Changing a nanobody against an NAD-binding protein

Our target is an NAD-binding protein from Desulfuromonadia, or possibly one domain of it: MGEVGAATRMKFVVNLVQSELMVALAEGLVLGEKLGFNAEKILEVLESGGVASPLFNAKGRSIARGDFSRNLALKYVYEGLMQAKEVADKSSLELPAANAVAKVYEKAVKAGRGEEDFSAVIKELG

Our starting binder is a nanobody, numbered sequentially along its chain: DVQLQESGGGLVQAGGSLRLSCAASGSIDSKYDLGWWRQAPGKEREFVARIDSDGKTVLADSVKGRFTISIDSAENTLALQMNRLKPEDTAVYYCFATYLRAYWGQGTQVTVSS

Modelled complex:
Amino acid sequence: MGEVGAATRMKFVVNLVQSELMVALAEGLVLGEKLGFNAEKILEVLESGGVASPLFNAKGRSIARGDFSRNLALKYVYEGLMQAKEVADKSSLELPAANAVAKVYEKAVKAGRGEEDFSAVIKELG
Amino acid sequence: DVQLQESGGGLVQAGGSLRLSCAASGSIDSKYDLGWWRQAPGKEREFVARIDSDGKTVLADSVKGRFTISIDSAENTLALQMNRLKPEDTAVYYCFATYLRAYWGQGTQVTVSS
């Protein structure tokens, strides 16, 4: 077995950010729905501002359509978060946002959503 | 707002069967998943079964082969058929619907005696 290379280390970083961004979008959409906005309107506003993201655009539109078909399985996102947490723990680095986000994905896995797209985490927030 | 109401709970001997039903007070968008969770005393609520918005069914491992979830078209209700019940299935069973909002019923007690 070879040593972990730079590409693998970068994958941990990217996965961490991607998983956290998904929960941020999900919470924003849930809050917005509670406040009386539809998902399409919220996404329009997000796309026009400084927080615009290709992830928000792609996943937000899928969520608004009710399409949670698997692009990246939720269980693998959860596994990636746990791996990132383990790496941080070995370096005495606390990742408070990652810790909170991991609990949201864990709830979704326990609800049997591991085989859905990771955007399905939104279904456990409302 | 939609209100969900469960029915069909009760006391049953181990090995027996019960059928739970869930009715909605209003229309639920076709994008919603519909399902059941349960909560035993002193435990966290746990997932039991659901029908996803695309019609796929998902059951928790602990109930596979014993429980069946369906839409009763004659009653326009969500149903949970529970067979070969065990004392471990004793819990309050909650109907839920979720997508961008979560709707929960008030629960129905199922008690399985040995």
């Amino acid at each position: 077995m070879g040593e972990v290379g730079a590409a693998t280390r970068m994958k941990f970083v990217v996965n961490l950010v991607q998983s956290e961004l998904m929960v941020a979008l999900a919470e924003g959409l849930v809050l917005g729905e509670k406040l009386g906005f539809n998902a399409e309107k919220i996404l329009e506003v997000l796309e026009s501002g400084g927080v615009a993201s290709p992830l928000f655009n792609a996943k937000g539109r899928s969520i608004a359509r009710g399409d949670f078909s698997r692009n990246l399985a939720l269980k693998y996102v959860y596994e990636g978060l746990m791996q990132a947490k383990e790496v941080a723990d070995k370096s005495s680095l606390e990742l408070p946002a990652a810790n909170a986000v991991a609990k949201v994905y864990e709830k979704a896995v326990k609800a049997g959503r591991g085989e859905e797209d990771f955007s399905a985490v939104i279904k456990e927030l409302g | 707002d939609v209100q969900l109401q469960e029915s069909g709970g009760g006391l049953v001997q181990a090995g027996g069967s019960l059928r739970l039903s869930c009715a909605a007070s209003g229309s639920i968008d076709s994008k919603y998943d519909l399902g059941w969770w349960r909560q035993a005393p002193g435990k966290e609520r746990e997932f039991v079964a659901r029908i996803d918005s695309d019609g796929k069914t998902v059951l928790a491992d602990s109930v596979k082969g014993r429980f069946t979830i369906s839409i009763d078209s004659a009653e326009n209700t969500l149903a949970l058929q529970m067979n070969r019940l065990k004392p471990e299935d004793t819990a309050v069973y909650y109907c839920f619907a979720t997508y961008l909002r979560a709707y929960w019923g008030q629960g129905t007690q199922v008690t399985v005696s040995s």

Every structure here is computed rather than measured, and so is every judgment that a change strengthens, weakens or preserves binding.

Trial 1. Once R50K+T98S is made, the binder is predicted to grip the target far more loosely than the starting design does. The binder's Arg50, in CDR2, hydrogen-bonds to the backbone of target Ala111 and Gly112, lies against Arg113 and forms a salt bridge with Glu116. Its Thr98, in CDR3, rests on target Lys123 and hydrogen-bonds to that residue's backbone. The variant has no reliable placement on the target, and we cannot separate the two changes.

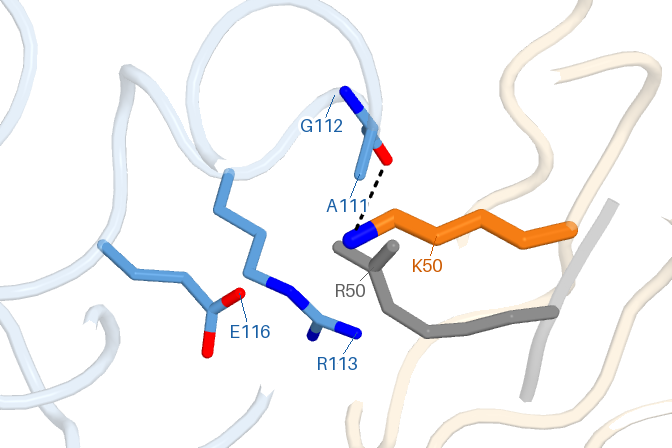
R50K beside target Ala111, Gly112, Arg113 and Glu116, with the old side chain gray, the new one orange and target residues blue. Here and below, any dashes link polar atoms that lie close in one sampled model; the text follows the consensus of the predictions, so the two can differ.

Trial 2. The T98D variant's predicted engagement with the target fades sharply. You might expect an aspartate to pair with target Lys123, but no dependable bound arrangement emerges. Perhaps a charged group is too costly to tuck in where threonine sits against the lysine.

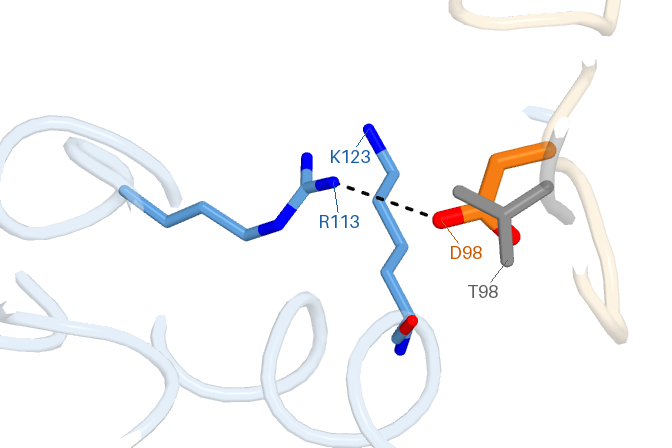
T98D with target Arg113 and Lys123.

Trial 3. With R50N, the binder appears, by computation, to bind much less tightly, and its position becomes uncertain. Asparagine can donate hydrogen bonds, but it lacks arginine's reach and broad, flat tip. Those features plausibly let Arg50 meet the target's backbone while lying along its Arg113.

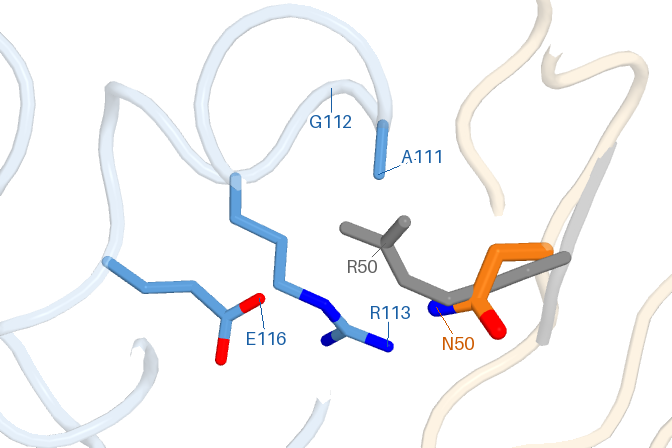
R50N, laid onto the earlier design's pose, with target Ala111, Gly112, Arg113 and Glu116.

Trial 4. Once D54S is made, we expect the binder to grip more tightly than the starting design does. Neither aspartate nor serine at this CDR2 position keeps steady contact with the target, and the binder's Tyr99 actually stops resting on target Gly66. The contacts do not explain the gain. We carry D54S forward, and this becomes the current lead.

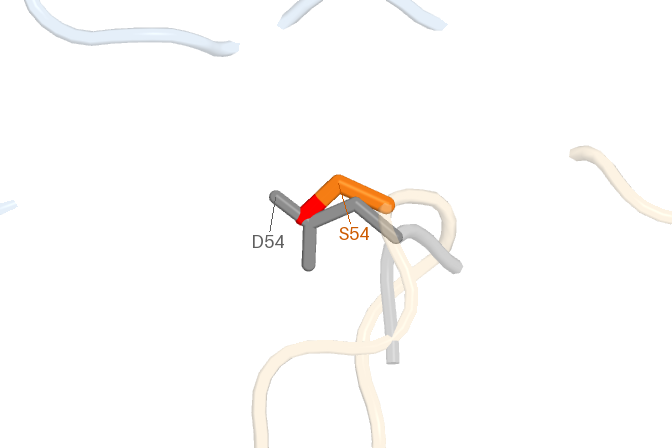
D54S, with no target residue close enough to be drawn.

Trial 5. The T98V variant's engagement likely remains steady, according to the prediction. Valine has threonine's branched shape, with a methyl in place of the hydroxyl. It gives up the hydrogen bond to the backbone of target Lys123 and nestles against that residue instead, which suggests that shape matters more here than the bond. The current lead stays as it is.

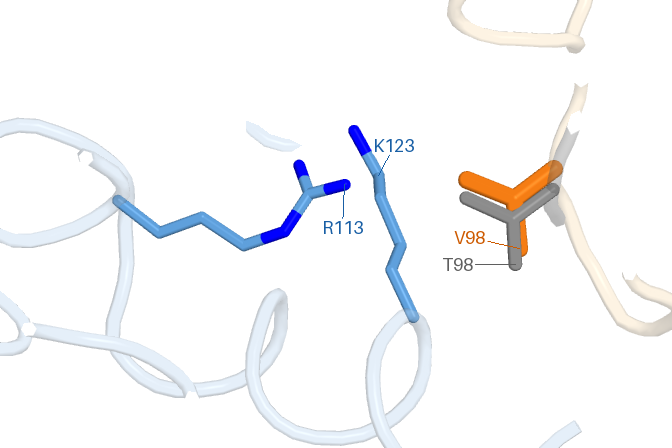
T98V with target Arg113 and Lys123.

Trial 6. With D33E+L100I, the modelled binder appears to bind far less tightly. At binder position 33, in CDR1, glutamate keeps aspartate's salt bridges to target Arg113 and Lys123. In CDR3, Leu100 touches the target's Glu33 and Ile122, and isoleucine adds Leu29, Val30 and Ile63. But the binder shifts: its Phe47 leaves target Gly112, and its Arg101 loses a salt bridge to target Glu33. Extra contact at one spot may be costing fit elsewhere.

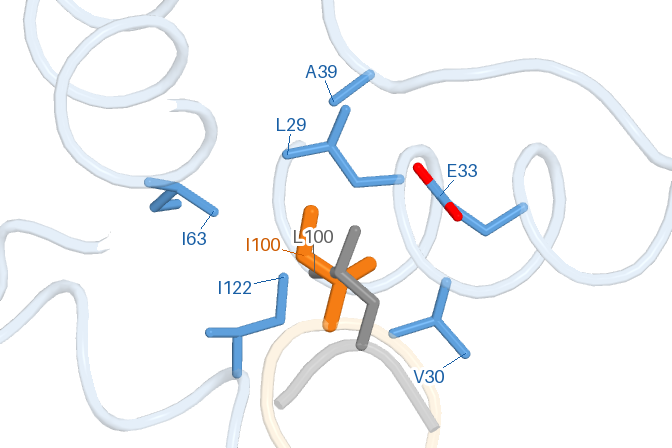
L100I among target Leu29, Val30, Glu33, Ala39, Ile63 and Ile122.

Trial 7. Once D33W+L100N is made, the predicted grip is far looser than the current lead's, and the binder finds no convincing placement. Tryptophan puts a bulky, neutral ring where Asp33 pairs with two positive target side chains. Asparagine puts a polar amide where Leu100 meets target Ile122. Either could be responsible.

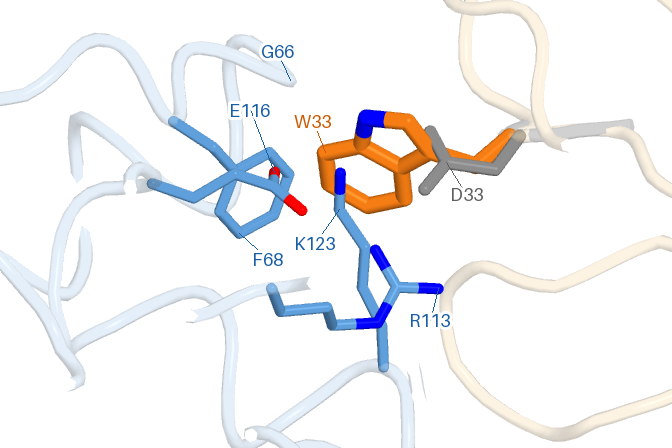
D33W, laid onto the earlier design's pose, with target Gly66, Phe68, Arg113, Glu116 and Lys123.

Trial 8. The D33E variant's computed engagement falls away steeply, leaving no trustworthy bound structure. This change alone could therefore account for the loss in trial 6. The charge is the same and the side chain is just one methylene longer, so we infer that target Arg113 and Lys123 need the carboxylate at a particular distance.

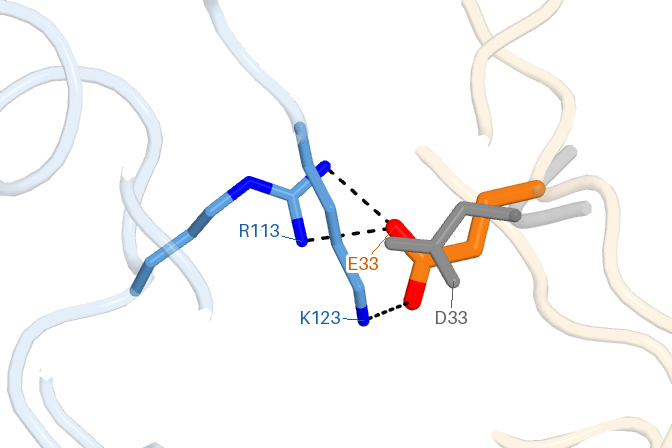
D33E with target Arg113 and Lys123.

Trial 9. With T98R, the prediction is for much weaker binding. Arginine keeps the hydrogen bond to the backbone of target Lys123 and adds one to that of Leu125, while the binder's Val58 settles onto target Gly112. However, the new positive charge sits near target Arg113, and the binder's Tyr99 comes away from target Phe68. Repulsion and bulk probably outweigh the added contacts.

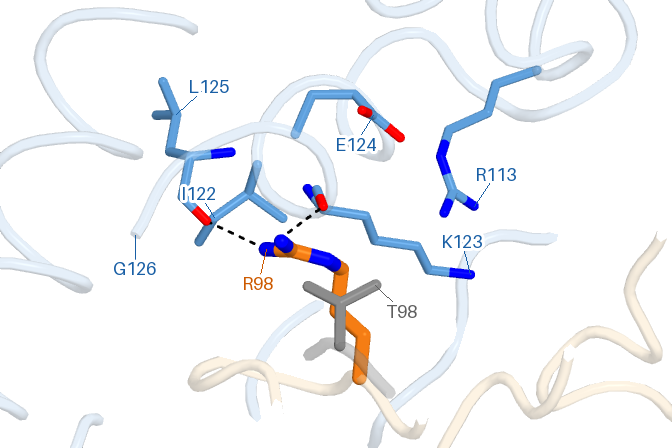
T98R with target Arg113 and the stretch from Ile122 to Gly126.

Trial 10. Once T98D is made again, now alongside Ser54, the binder is expected to hold far more loosely than the current lead does. Thr98's hydrogen bond to the backbone of target Lys123 gives way to an unresolved placement. Both signs of charge have now fared badly here, which points to a site suited to a compact, neutral residue.

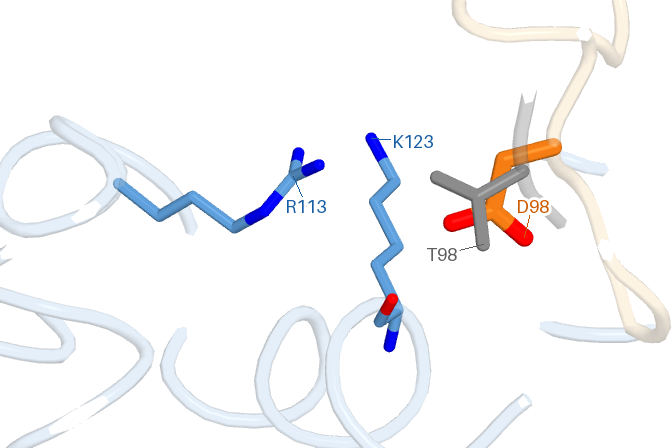
T98D in the Ser54 design, with target Arg113 and Lys123.

Trial 11. The L100I+A102R variant's predicted engagement fades, though less drastically. Isoleucine again spreads across target Leu29, Val30, Glu33, Ile63 and Ile122. In CDR3, Ala102 only grazes target Gly126, whereas arginine brings a positive charge near target Lys107. The binder's Arg101 trades its salt bridge with target Glu33 for contact with the like-charged Lys34, and the binder's Phe47 and Tyr99 leave target Gly112 and Phe68, respectively. The lost salt bridge and Phe47 contact echo trial 6, hinting at Ile100, but neither change is tested alone.

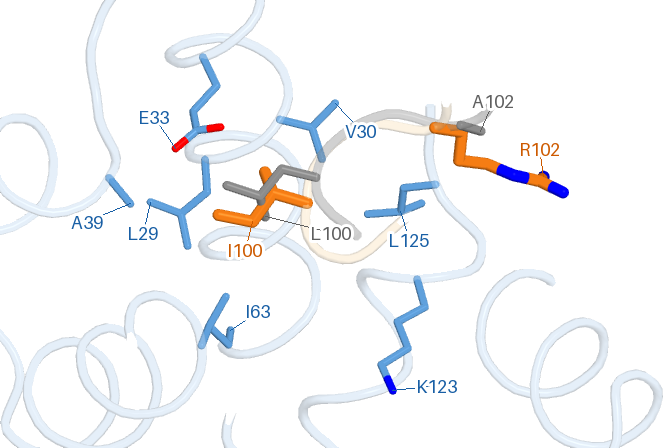
L100I+A102R with target Leu29, Val30, Glu33, Ala39, Ile63, Lys123 and Leu125.

Trial 12. With Y99K, the binder appears to bind far less tightly in the model, which cannot place it with confidence. The binder's Tyr99, in CDR3, hydrogen-bonds to the backbone of target Ile63 and Ala64 and leans on Phe68. Lysine can donate hydrogen bonds too, but a flexible, charged chain is presumably a poor substitute for a rigid ring beside phenylalanine.

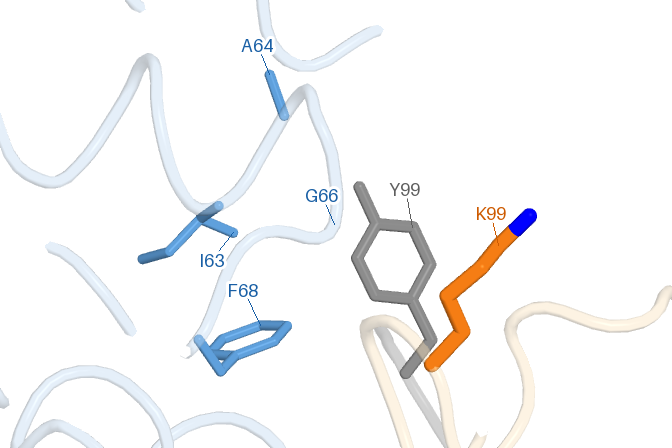
Y99K with target Ile63, Ala64, Gly66 and Phe68.

Trial 13. Once Y99T is made, the computed grip is again much looser than the current lead's, with no settled position. Threonine keeps a hydroxyl, but on a very short side chain. It probably can neither reach the backbone of target Ile63 and Ala64 nor cover Phe68.

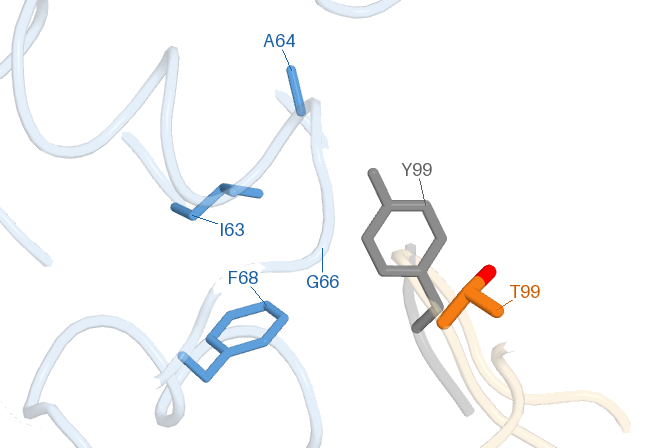
Y99T with target Ile63, Ala64, Gly66 and Phe68.

Trial 14. The V58T+Y99K variant's engagement is predicted to drop sharply, and its placement is unreliable. The binder's Val58, in CDR2, merely brushes target Gly112. Since Y99K is already so damaging alone, we learn little about threonine at 58, except that it does not make up for the missing tyrosine.

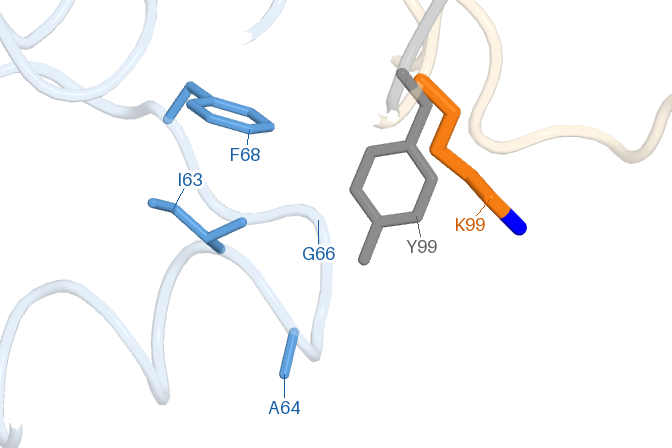
Y99K, here accompanied by V58T, with target Ile63, Ala64, Gly66 and Phe68.

Trial 15. With F96Y+A102S, the binder appears in the prediction to bind more tightly. Each change adds a hydroxyl in CDR3. Phe96 has no steady target contact, while tyrosine just reaches target Arg113. Ala102 grazes target Gly126, while serine grazes Lys123 as well. Small polar additions may suit this charged rim, but such faint contacts explain little, and neither change can take the credit alone. Both enter the current lead.

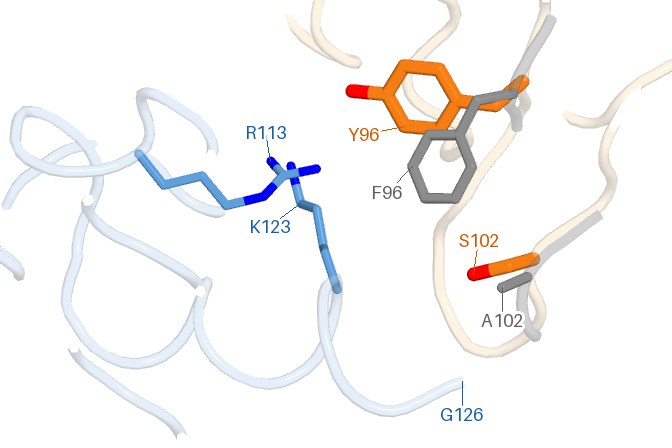
F96Y+A102S with target Arg113, Lys123 and Gly126.

Trial 16. Once D33N+Y99L is made, we expect a far looser grip than the current lead's, and no credible bound arrangement is found. Asparagine keeps the size of the binder's Asp33 but lacks the charge that pairs with target Arg113 and Lys123. Leucine could still touch target Ile63 and Phe68, but has no hydroxyl to offer the target's backbone. Either loss might be enough.

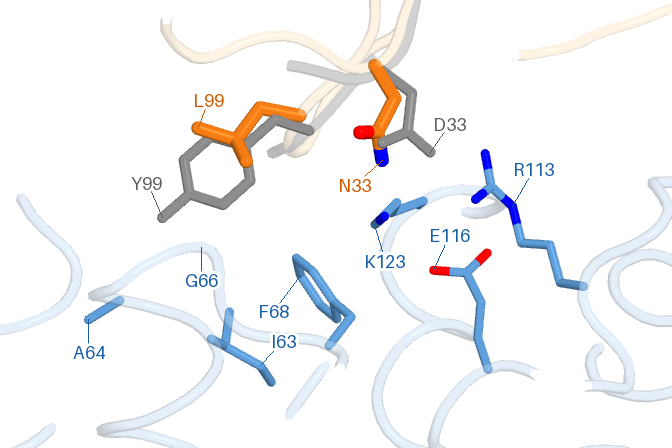
D33N+Y99L, laid onto the earlier design's pose, with target Ile63, Ala64, Gly66, Phe68, Arg113, Glu116 and Lys123.

Trial 17. The D52L+T98V variant's predicted engagement intensifies. The binder's Asp52, in CDR2, sits near the like-charged target Glu116, and leucine replaces that pairing with close packing. Val98 again exchanges a hydrogen bond for packing on target Lys123. The gain comes even though the binder's Arg50 loses its salt bridge to target Glu116 and its hydrogen bond to Gly112. Because T98V makes little difference in trial 5, relief of repulsion at 52 is the likelier cause, though D52L is never tested alone. We keep both changes.

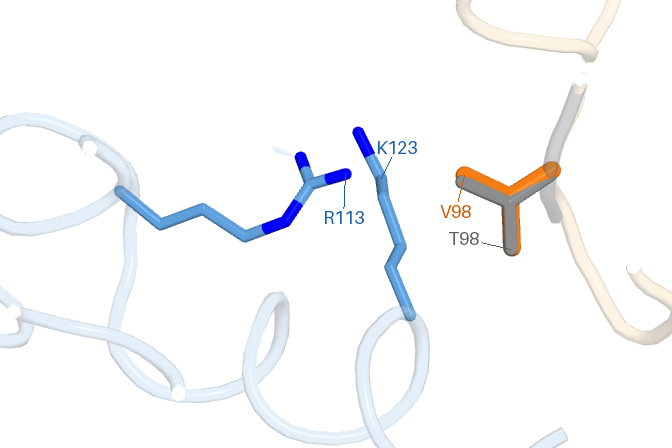
T98V, here accompanied by D52L, with target Arg113 and Lys123.

The best design overall carries D52L+D54S+F96Y+T98V+A102S, has a confidently modelled interface, and is predicted to bind far better than the starting design: DVQLQESGGGLVQAGGSLRLSCAASGSIDSKYDLGWWRQAPGKEREFVARILSSGKTVLADSVKGRFTISIDSAENTLALQMNRLKPEDTAVYYCYAVYLRSYWGQGTQVTVSS

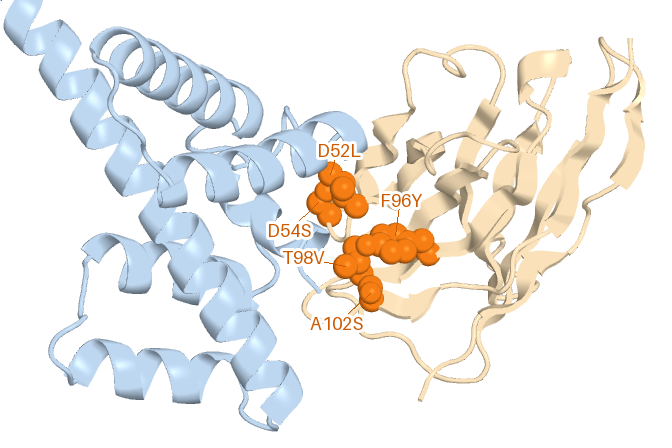
The whole final complex, with the target pale blue, the binder pale orange and the side chains that differ from the start as orange spheres.

So what does this target want from a binder? The predictions favor keeping three anchors. Asp33 offers a short, negative side chain to target Arg113 and Lys123. Arg50 lies along target Arg113 and hydrogen-bonds to the backbone of Ala111. Tyr99 brings a ring to target Ile63 and Phe68, and hydrogen bonds to the backbone of Ile63 and Ala64.

Around these, the favored design keeps Leu100 against target Glu33 and Ile122, with Arg101 salt-bridged to that glutamate. The binder's framework residues Trp37 and Phe47 cover target Ala111, while its Lys31 and Ser53 hydrogen-bond to the backbone of target Ala64 and Gly66, respectively. Position 98 does best with a compact, neutral, branched side chain, either threonine or valine. At the edges, the predictions favor serine at 54 and, as pairs, Leu52 with Val98 and Tyr96 with Ser102.

They argue against lengthening Asp33, shortening Arg50, giving up the ring at 99 or putting a charge at 98. More tentatively, they discourage an acid at 52 beside target Glu116, and extra contacts that come at the cost of existing ones.